Side-chain swaps in a minibinder against a Halobacillus DUF3006 protein

The target is a DUF3006 domain-containing protein from Halobacillus.

Target sequence: MRYTIDRFENGKAVLLEKGNEFNEKLIPIERMPSHAKEGDLVEPADLGHGKDYQVLEQETAERRKQAKEKLEKLKKKNKKK

Starting minibinder, 73 residues: SNFLNGKPPFRRIFNIMVEKGISREIARLFLEKYPGKVRSYMESLRQNHPGLIFKERVEMLILLFKDEIDELQ

All structures and outcomes described here are computed predictions, not laboratory measurements.

Trial 1 makes the swap E59G in binder helix 4, where the glutamate forms a salt bridge with target K75. With E59G in place, the target is predicted to be engaged about as well as by the starting design, which remains the running best. The glycine makes no lasting contact, so the bridge seems to add little, as is common for charge pairs exposed to water.

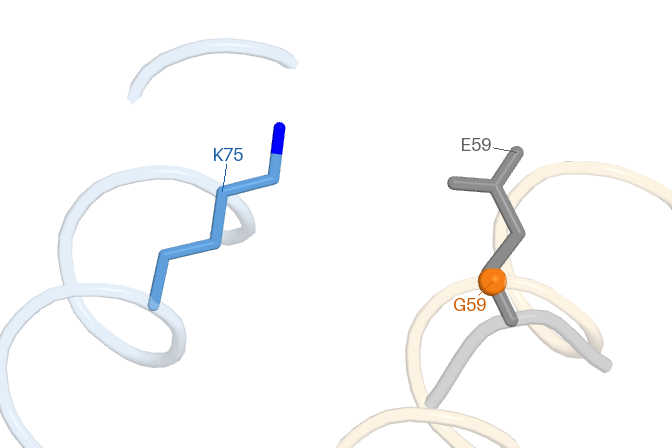
E59G beside target K75, with the old side chain in gray, the new one in orange and target residues in blue. These views use one predicted model apiece and draw its polar contacts as dashes; only those that persist from model to model count as bonds in the text.

Trial 2 tests E56G in the same helix, where the glutamate pairs with target R64 and rests against target L71. Introduced into the running best, the swap produces a loss in predicted binding and is dropped. Glycine only grazes L71, the salt bridge disappears, and binder G51 loses its backbone hydrogen bond to target R64. The glutamate may therefore help seat the neighboring loop, and glycine may also loosen the helix.

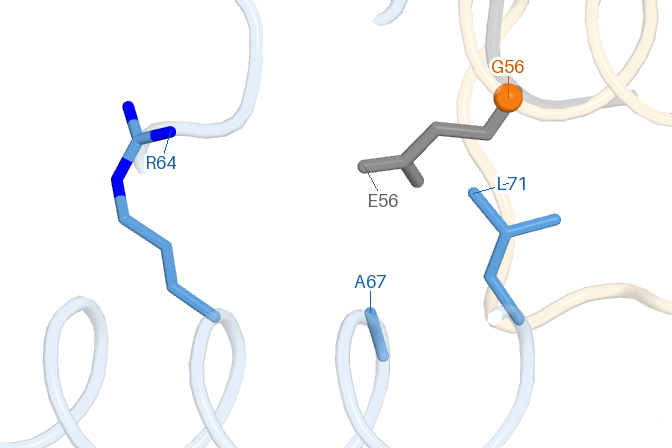
E56G with target R64, A67 and L71.

Trial 3 concerns binder F54, at the start of helix 4, whose ring lies against target R7 while its backbone hydrogen-bonds to target D6. The swap is F54N, which worsens modelled binding greatly and is not kept. The variant cannot be placed reliably on the target, so its contacts are unknown. A small polar amide is probably a poor substitute for a broad nonpolar surface along the arginine.

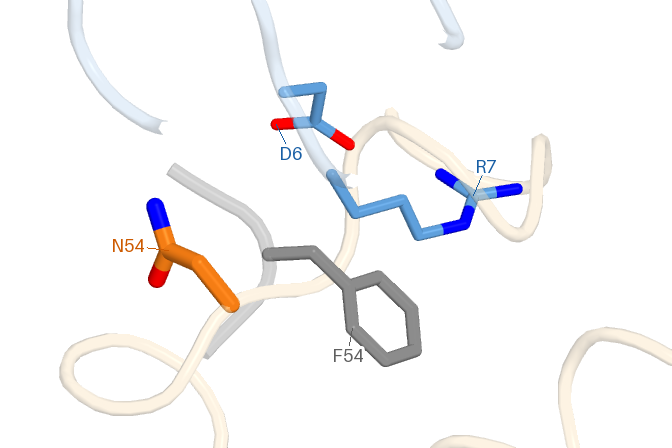
F54N laid onto the earlier design's pose, with target D6 and R7.

Trial 4 combines R12W, I53R and L63S. Binder R12, in helix 1, pairs with target E38; I53, in the loop before helix 4, sits against target D6, E38 and G39; and L63, in helix 4, meets target K75 and N78. When these swaps are applied, contact with the target is expected to weaken, and the running best stands. No dependable bound arrangement emerges. Losing a salt bridge or either nonpolar contact could be responsible, but the effects cannot be separated.

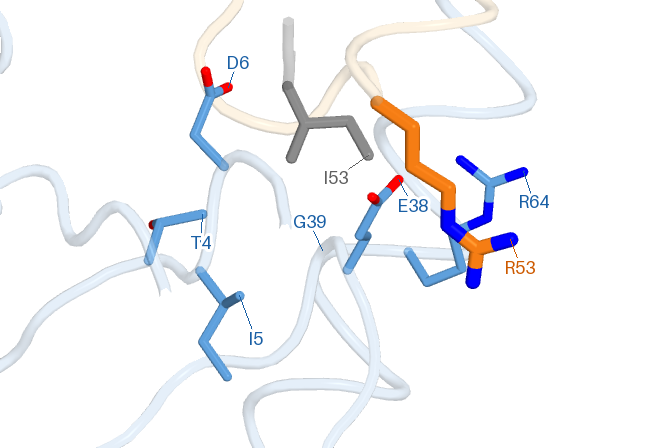
I53R with target T4, I5, D6, E38, G39 and R64.

Trial 5 makes M60L in helix 4, where the methionine lies against L71 and L74 on the target's helix. With M60L, the design ranks above the running best in predicted binding, and the swap is carried forward. Leucine touches the same residues, so the contacts alone do not explain the gain. Its less flexible side chain may fit this hydrophobic patch at a smaller cost in lost motion.

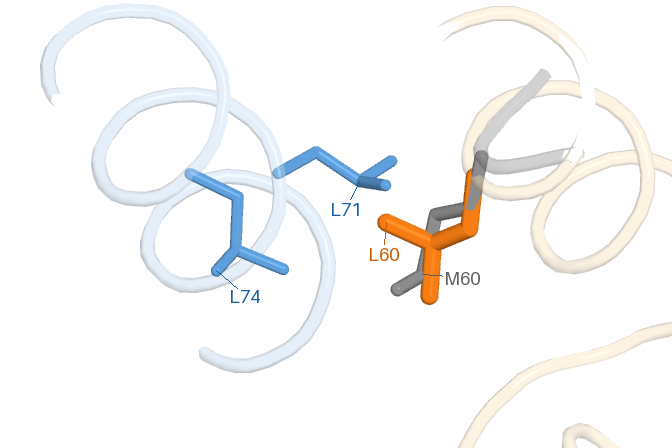
M60L with target L71 and L74.

Trial 6 brings together R46N and Q47V in helix 3 and H49E in the following loop. Binder R46 lies across target L16, E21, F22 and E24, hydrogen-bonding to the backbone of E21 and F22 and forming a salt bridge with E24. Binder Q47 touches target F22, and binder H49 touches target K70. With these swaps in place, the modelled target is engaged far worse than by the running best, and none is kept.

Binder N46 reaches only target F22, V47 has no stable partner, and E49 gains a salt bridge with target K70. Binder R12, P50 and F54 also lose contacts. The new charge pair apparently cannot replace the long arginine's network, although R46N is not tested alone.

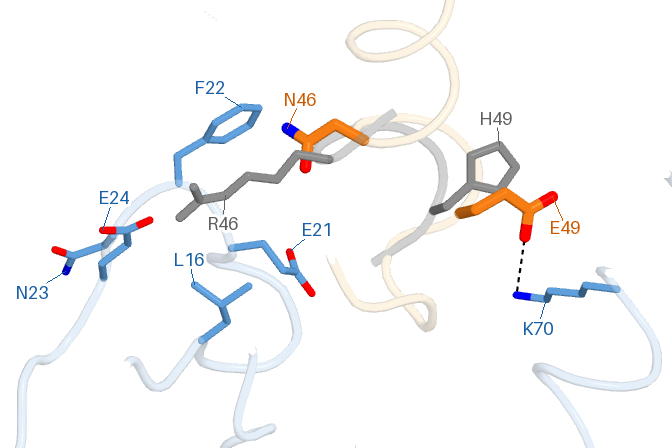
R46N and H49E with target L16, E21, F22, N23, E24 and K70.

Trial 7 tests F54L, replacing the binder phenylalanine that contacts target D6 and R7. Introduced into the running best, it produces essentially no net change in predicted binding and is not adopted here. Leucine preserves both the backbone hydrogen bond to D6 and the packing against R7. Taken with F54N, this suggests that the position needs nonpolar bulk but not necessarily a ring.

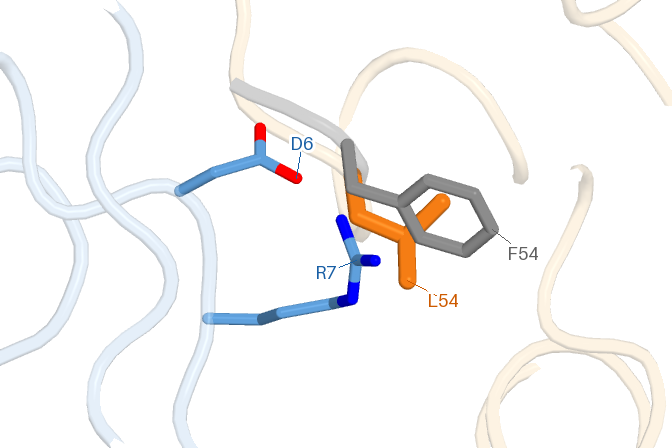
F54L with target D6 and R7.

Trial 8 turns to binder I53, the loop residue nestled against target D6, E38 and G39. The swap is I53T, which sharply worsens computed binding and is discarded. Threonine only brushes target E38 and R64. Binder F54 loses its hydrogen bond to target D6, and binder R46 and P50 lose packing against target E24 and E21, respectively. Despite the acidic surroundings, isoleucine's larger nonpolar shape appears to hold this whole stretch in position.

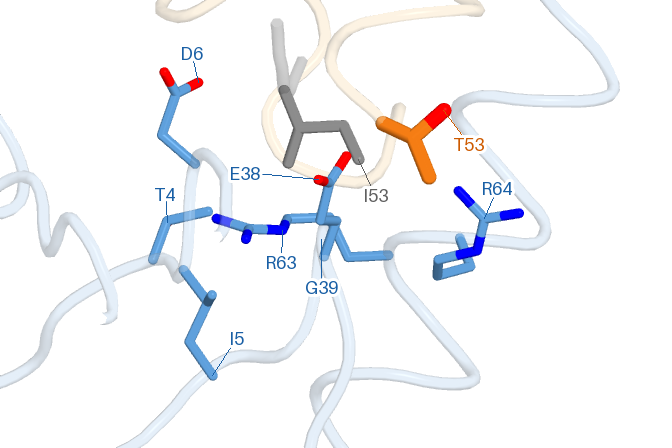
I53T with target T4, I5, D6, E38, G39, R63 and R64.

Trial 9 combines the loop swaps P50R and L52M with E56Q. In the running best, P50 touches target E21, L52 touches target A67 and K70, and E56 rests on target L71 while pairing with target R63. When the swaps are applied, binding is predicted to weaken, so they are set aside. Binder R50 adds a salt bridge with target E21, M52 shifts to target K70 and L71, and Q56 keeps L71 without a salt bridge. Binder R46 also loses its hydrogen bond to the target E21 backbone. Losing proline's rigidity or the charge at position 56 may outweigh the new pairing.

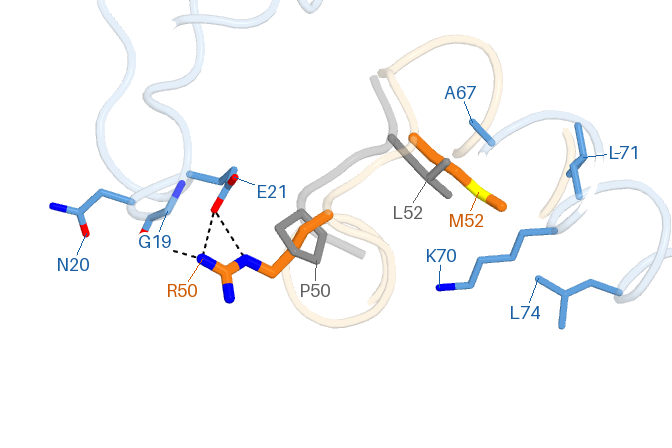
L52M and P50R with target G19, N20, E21, A67, K70, L71 and L74.

Trial 10 makes L64R in helix 4, where the leucine has no persistent target contact. With L64R, the design is predicted to rank above the running best as a binder and takes its place. The new arginine only skims target N78, while binder L60 now also reaches target K75. These small changes do not clearly account for the gain, though the helix may settle more favorably against the target.

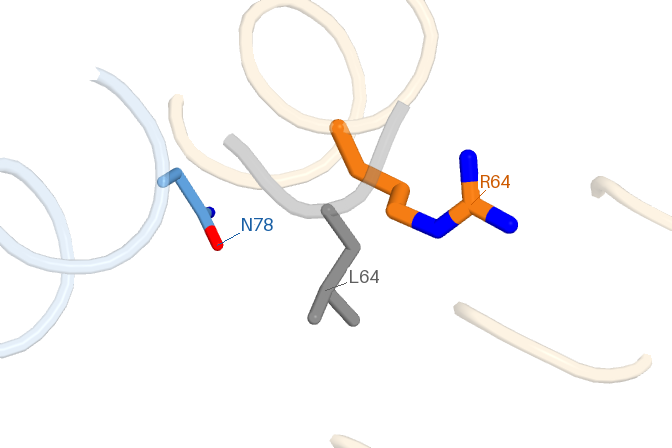
L64R with target N78.

Trial 11 tests L60E, at the binder leucine lying against target L71, L74 and K75. With L60E in place, predicted engagement is far poorer than for the running best, and leucine stays. Glutamate still touches L71 and L74 and adds a hydrogen bond to target N78, but binder E59 loses target K75 and binder P9 loses target E9. Stripping water from a carboxylate beside leucines probably costs more than the hydrogen bond returns.

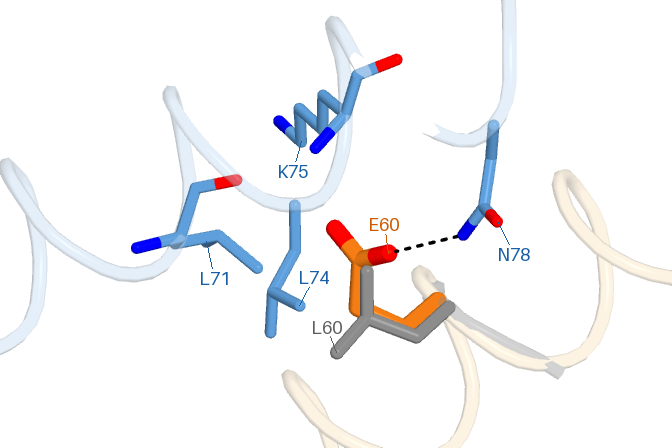
L60E with target L71, L74, K75 and N78.

Trial 12 combines K20R, G51I and F54L. Binder K20, in helix 1, has no regular target contact; G51, in the loop, offers only a backbone hydrogen bond to target R64; and F54 contacts target D6 and R7. Introduced into the running best, the swaps produce a gain in predicted binding, and all three are carried forward.

Binder I51 keeps the backbone bond and adds packing against R63, Q66, A67 and K70 on the target's helix. Binder R20 remains out of contact, while L54 retains target R7 and a reduced attachment to target D6. Filling the space beside glycine is a plausible explanation, since F54L was neutral earlier, but no variant isolates G51I.

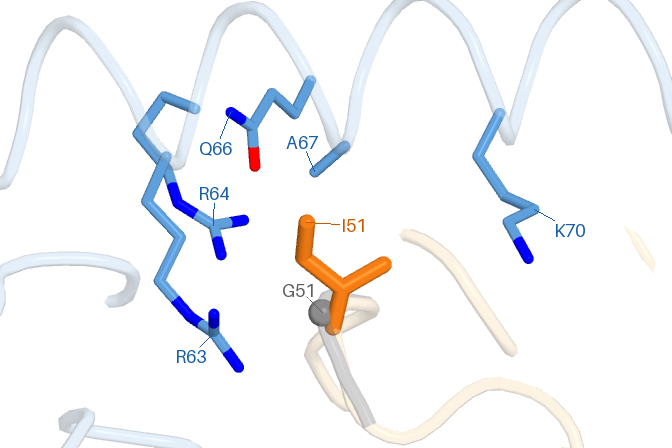
G51I with target R63, R64, Q66, A67 and K70.

Trial 13 alters binder I51, on the target's helix; I53, against target D6, E38 and G39; and L63, against target K75, N78 and K79. The swaps are I51F, I53T and L63E, which together greatly worsen modelled binding and are rejected. Binder F51 keeps its backbone bond but packs against target R63 alone, and T53 and E63 make only glancing contacts. I53T could be enough to explain the loss, given trial 8, although the ring and the new charge may also fit poorly.

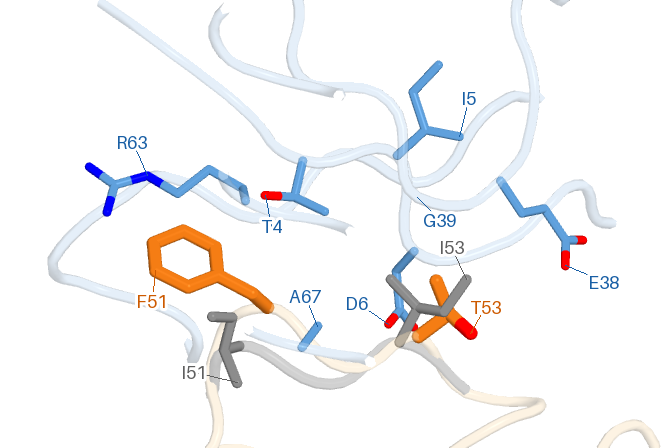
I51F and I53T with target T4, I5, D6, E38, G39, R63 and A67.

Trial 14 makes V18A in helix 1, at a valine with no sustained target contact. When V18A is applied, predicted binding persists about unchanged, and the running best is retained. Alanine also stays clear of the target. Some contacts along the target's helix form and others lapse, suggesting minor rearrangement without net benefit.

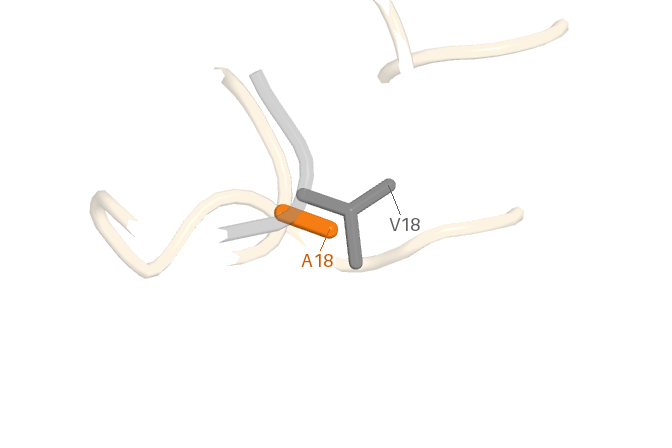
V18A, with no target residue near enough to be drawn.

Trial 15 places K55S, R57K and L60Q in helix 4. Binder K55 and R57 form salt bridges with target E38 and D6, respectively, and L60 covers target L71, L74 and K75. With these swaps, the design ranks far below the running best in predicted binding and is dropped. Both bridges disappear, as does the one from binder R12 to target E38, while Q60 sets a polar amide against the target leucines. Lost charge pairing and a poorer hydrophobic match may both contribute.

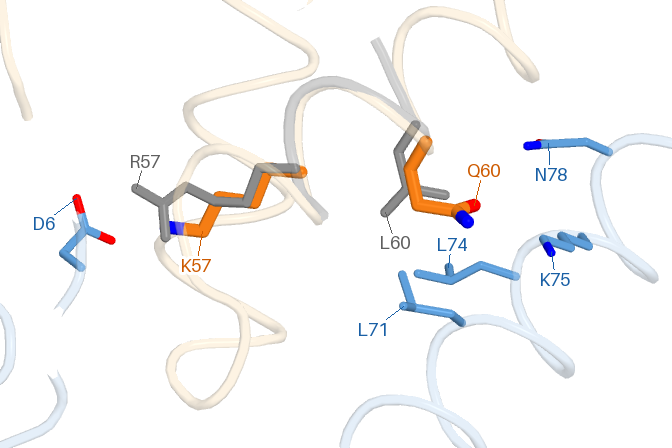
L60Q and R57K with target D6, L71, L74, K75 and N78.

Trial 16 combines G6S near the amino terminus, N48E in helix 3 and I53T. Of the original binder residues, only I53 consistently touches the target, at D6, E38 and G39. With these swaps in place, the target is expected to be engaged far less well, and the running best is unchanged. Binder S6 makes no stable contact, E48 just reaches target K70, and T53 sits loosely over its site. The result agrees with the other I53T variants and probably reflects the same loss of packing.

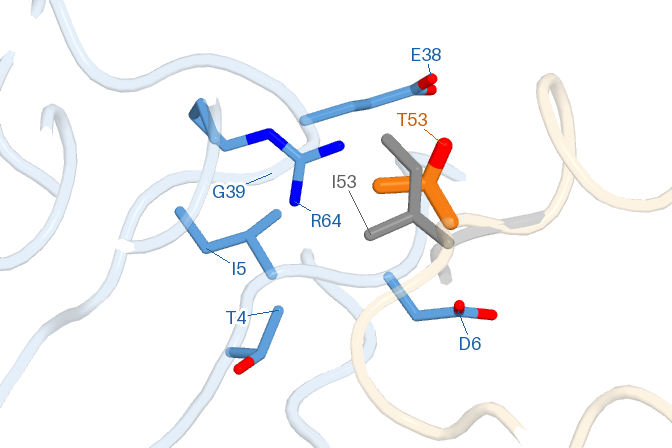
I53T with target T4, I5, D6, E38, G39 and R64.

The overall best design is that of trial 12, carrying K20R, G51I, F54L, M60L and L64R. It ranks far above the starting design in predicted binding, and its interface is modelled with confidence.

Final sequence: SNFLNGKPPFRRIFNIMVERGISREIARLFLEKYPGKVRSYMESLRQNHPILILKERVELLILRFKDEIDELQ

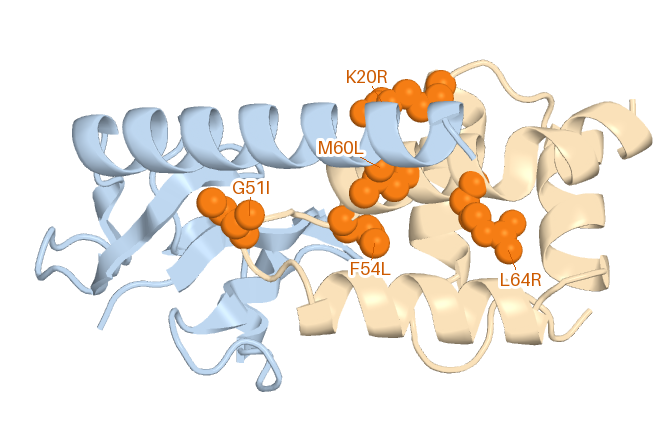
The final complex, with the target in pale blue, the binder in pale orange and side chains that differ from the start as orange spheres.

The predictions favor a binder that presents well-fitted nonpolar side chains from helix 4 and the loop before it. The clearest preferences are isoleucine at 53 against target D6, E38 and G39, leucine or phenylalanine at 54 against target R7, and leucine at 60 against target L71 and L74. Single swaps also support glutamate at 56, near target R63 and R64, and arginine at binder position 64, although its role is unclear. Evidence from combined swaps is less certain, but points to isoleucine at 51 and leucine at 63 along the target's helix, arginine at 46 for target E21 and E24, and positive residues at 12, 55 and 57 for target E38 and D6.

Binder positions 18 and 59 tolerate the smaller residues tried. The predictions disfavor polar or charged replacements at 53, 54 and 60, glycine at 56, and new salt bridges or hydrogen bonds gained at the expense of existing packing.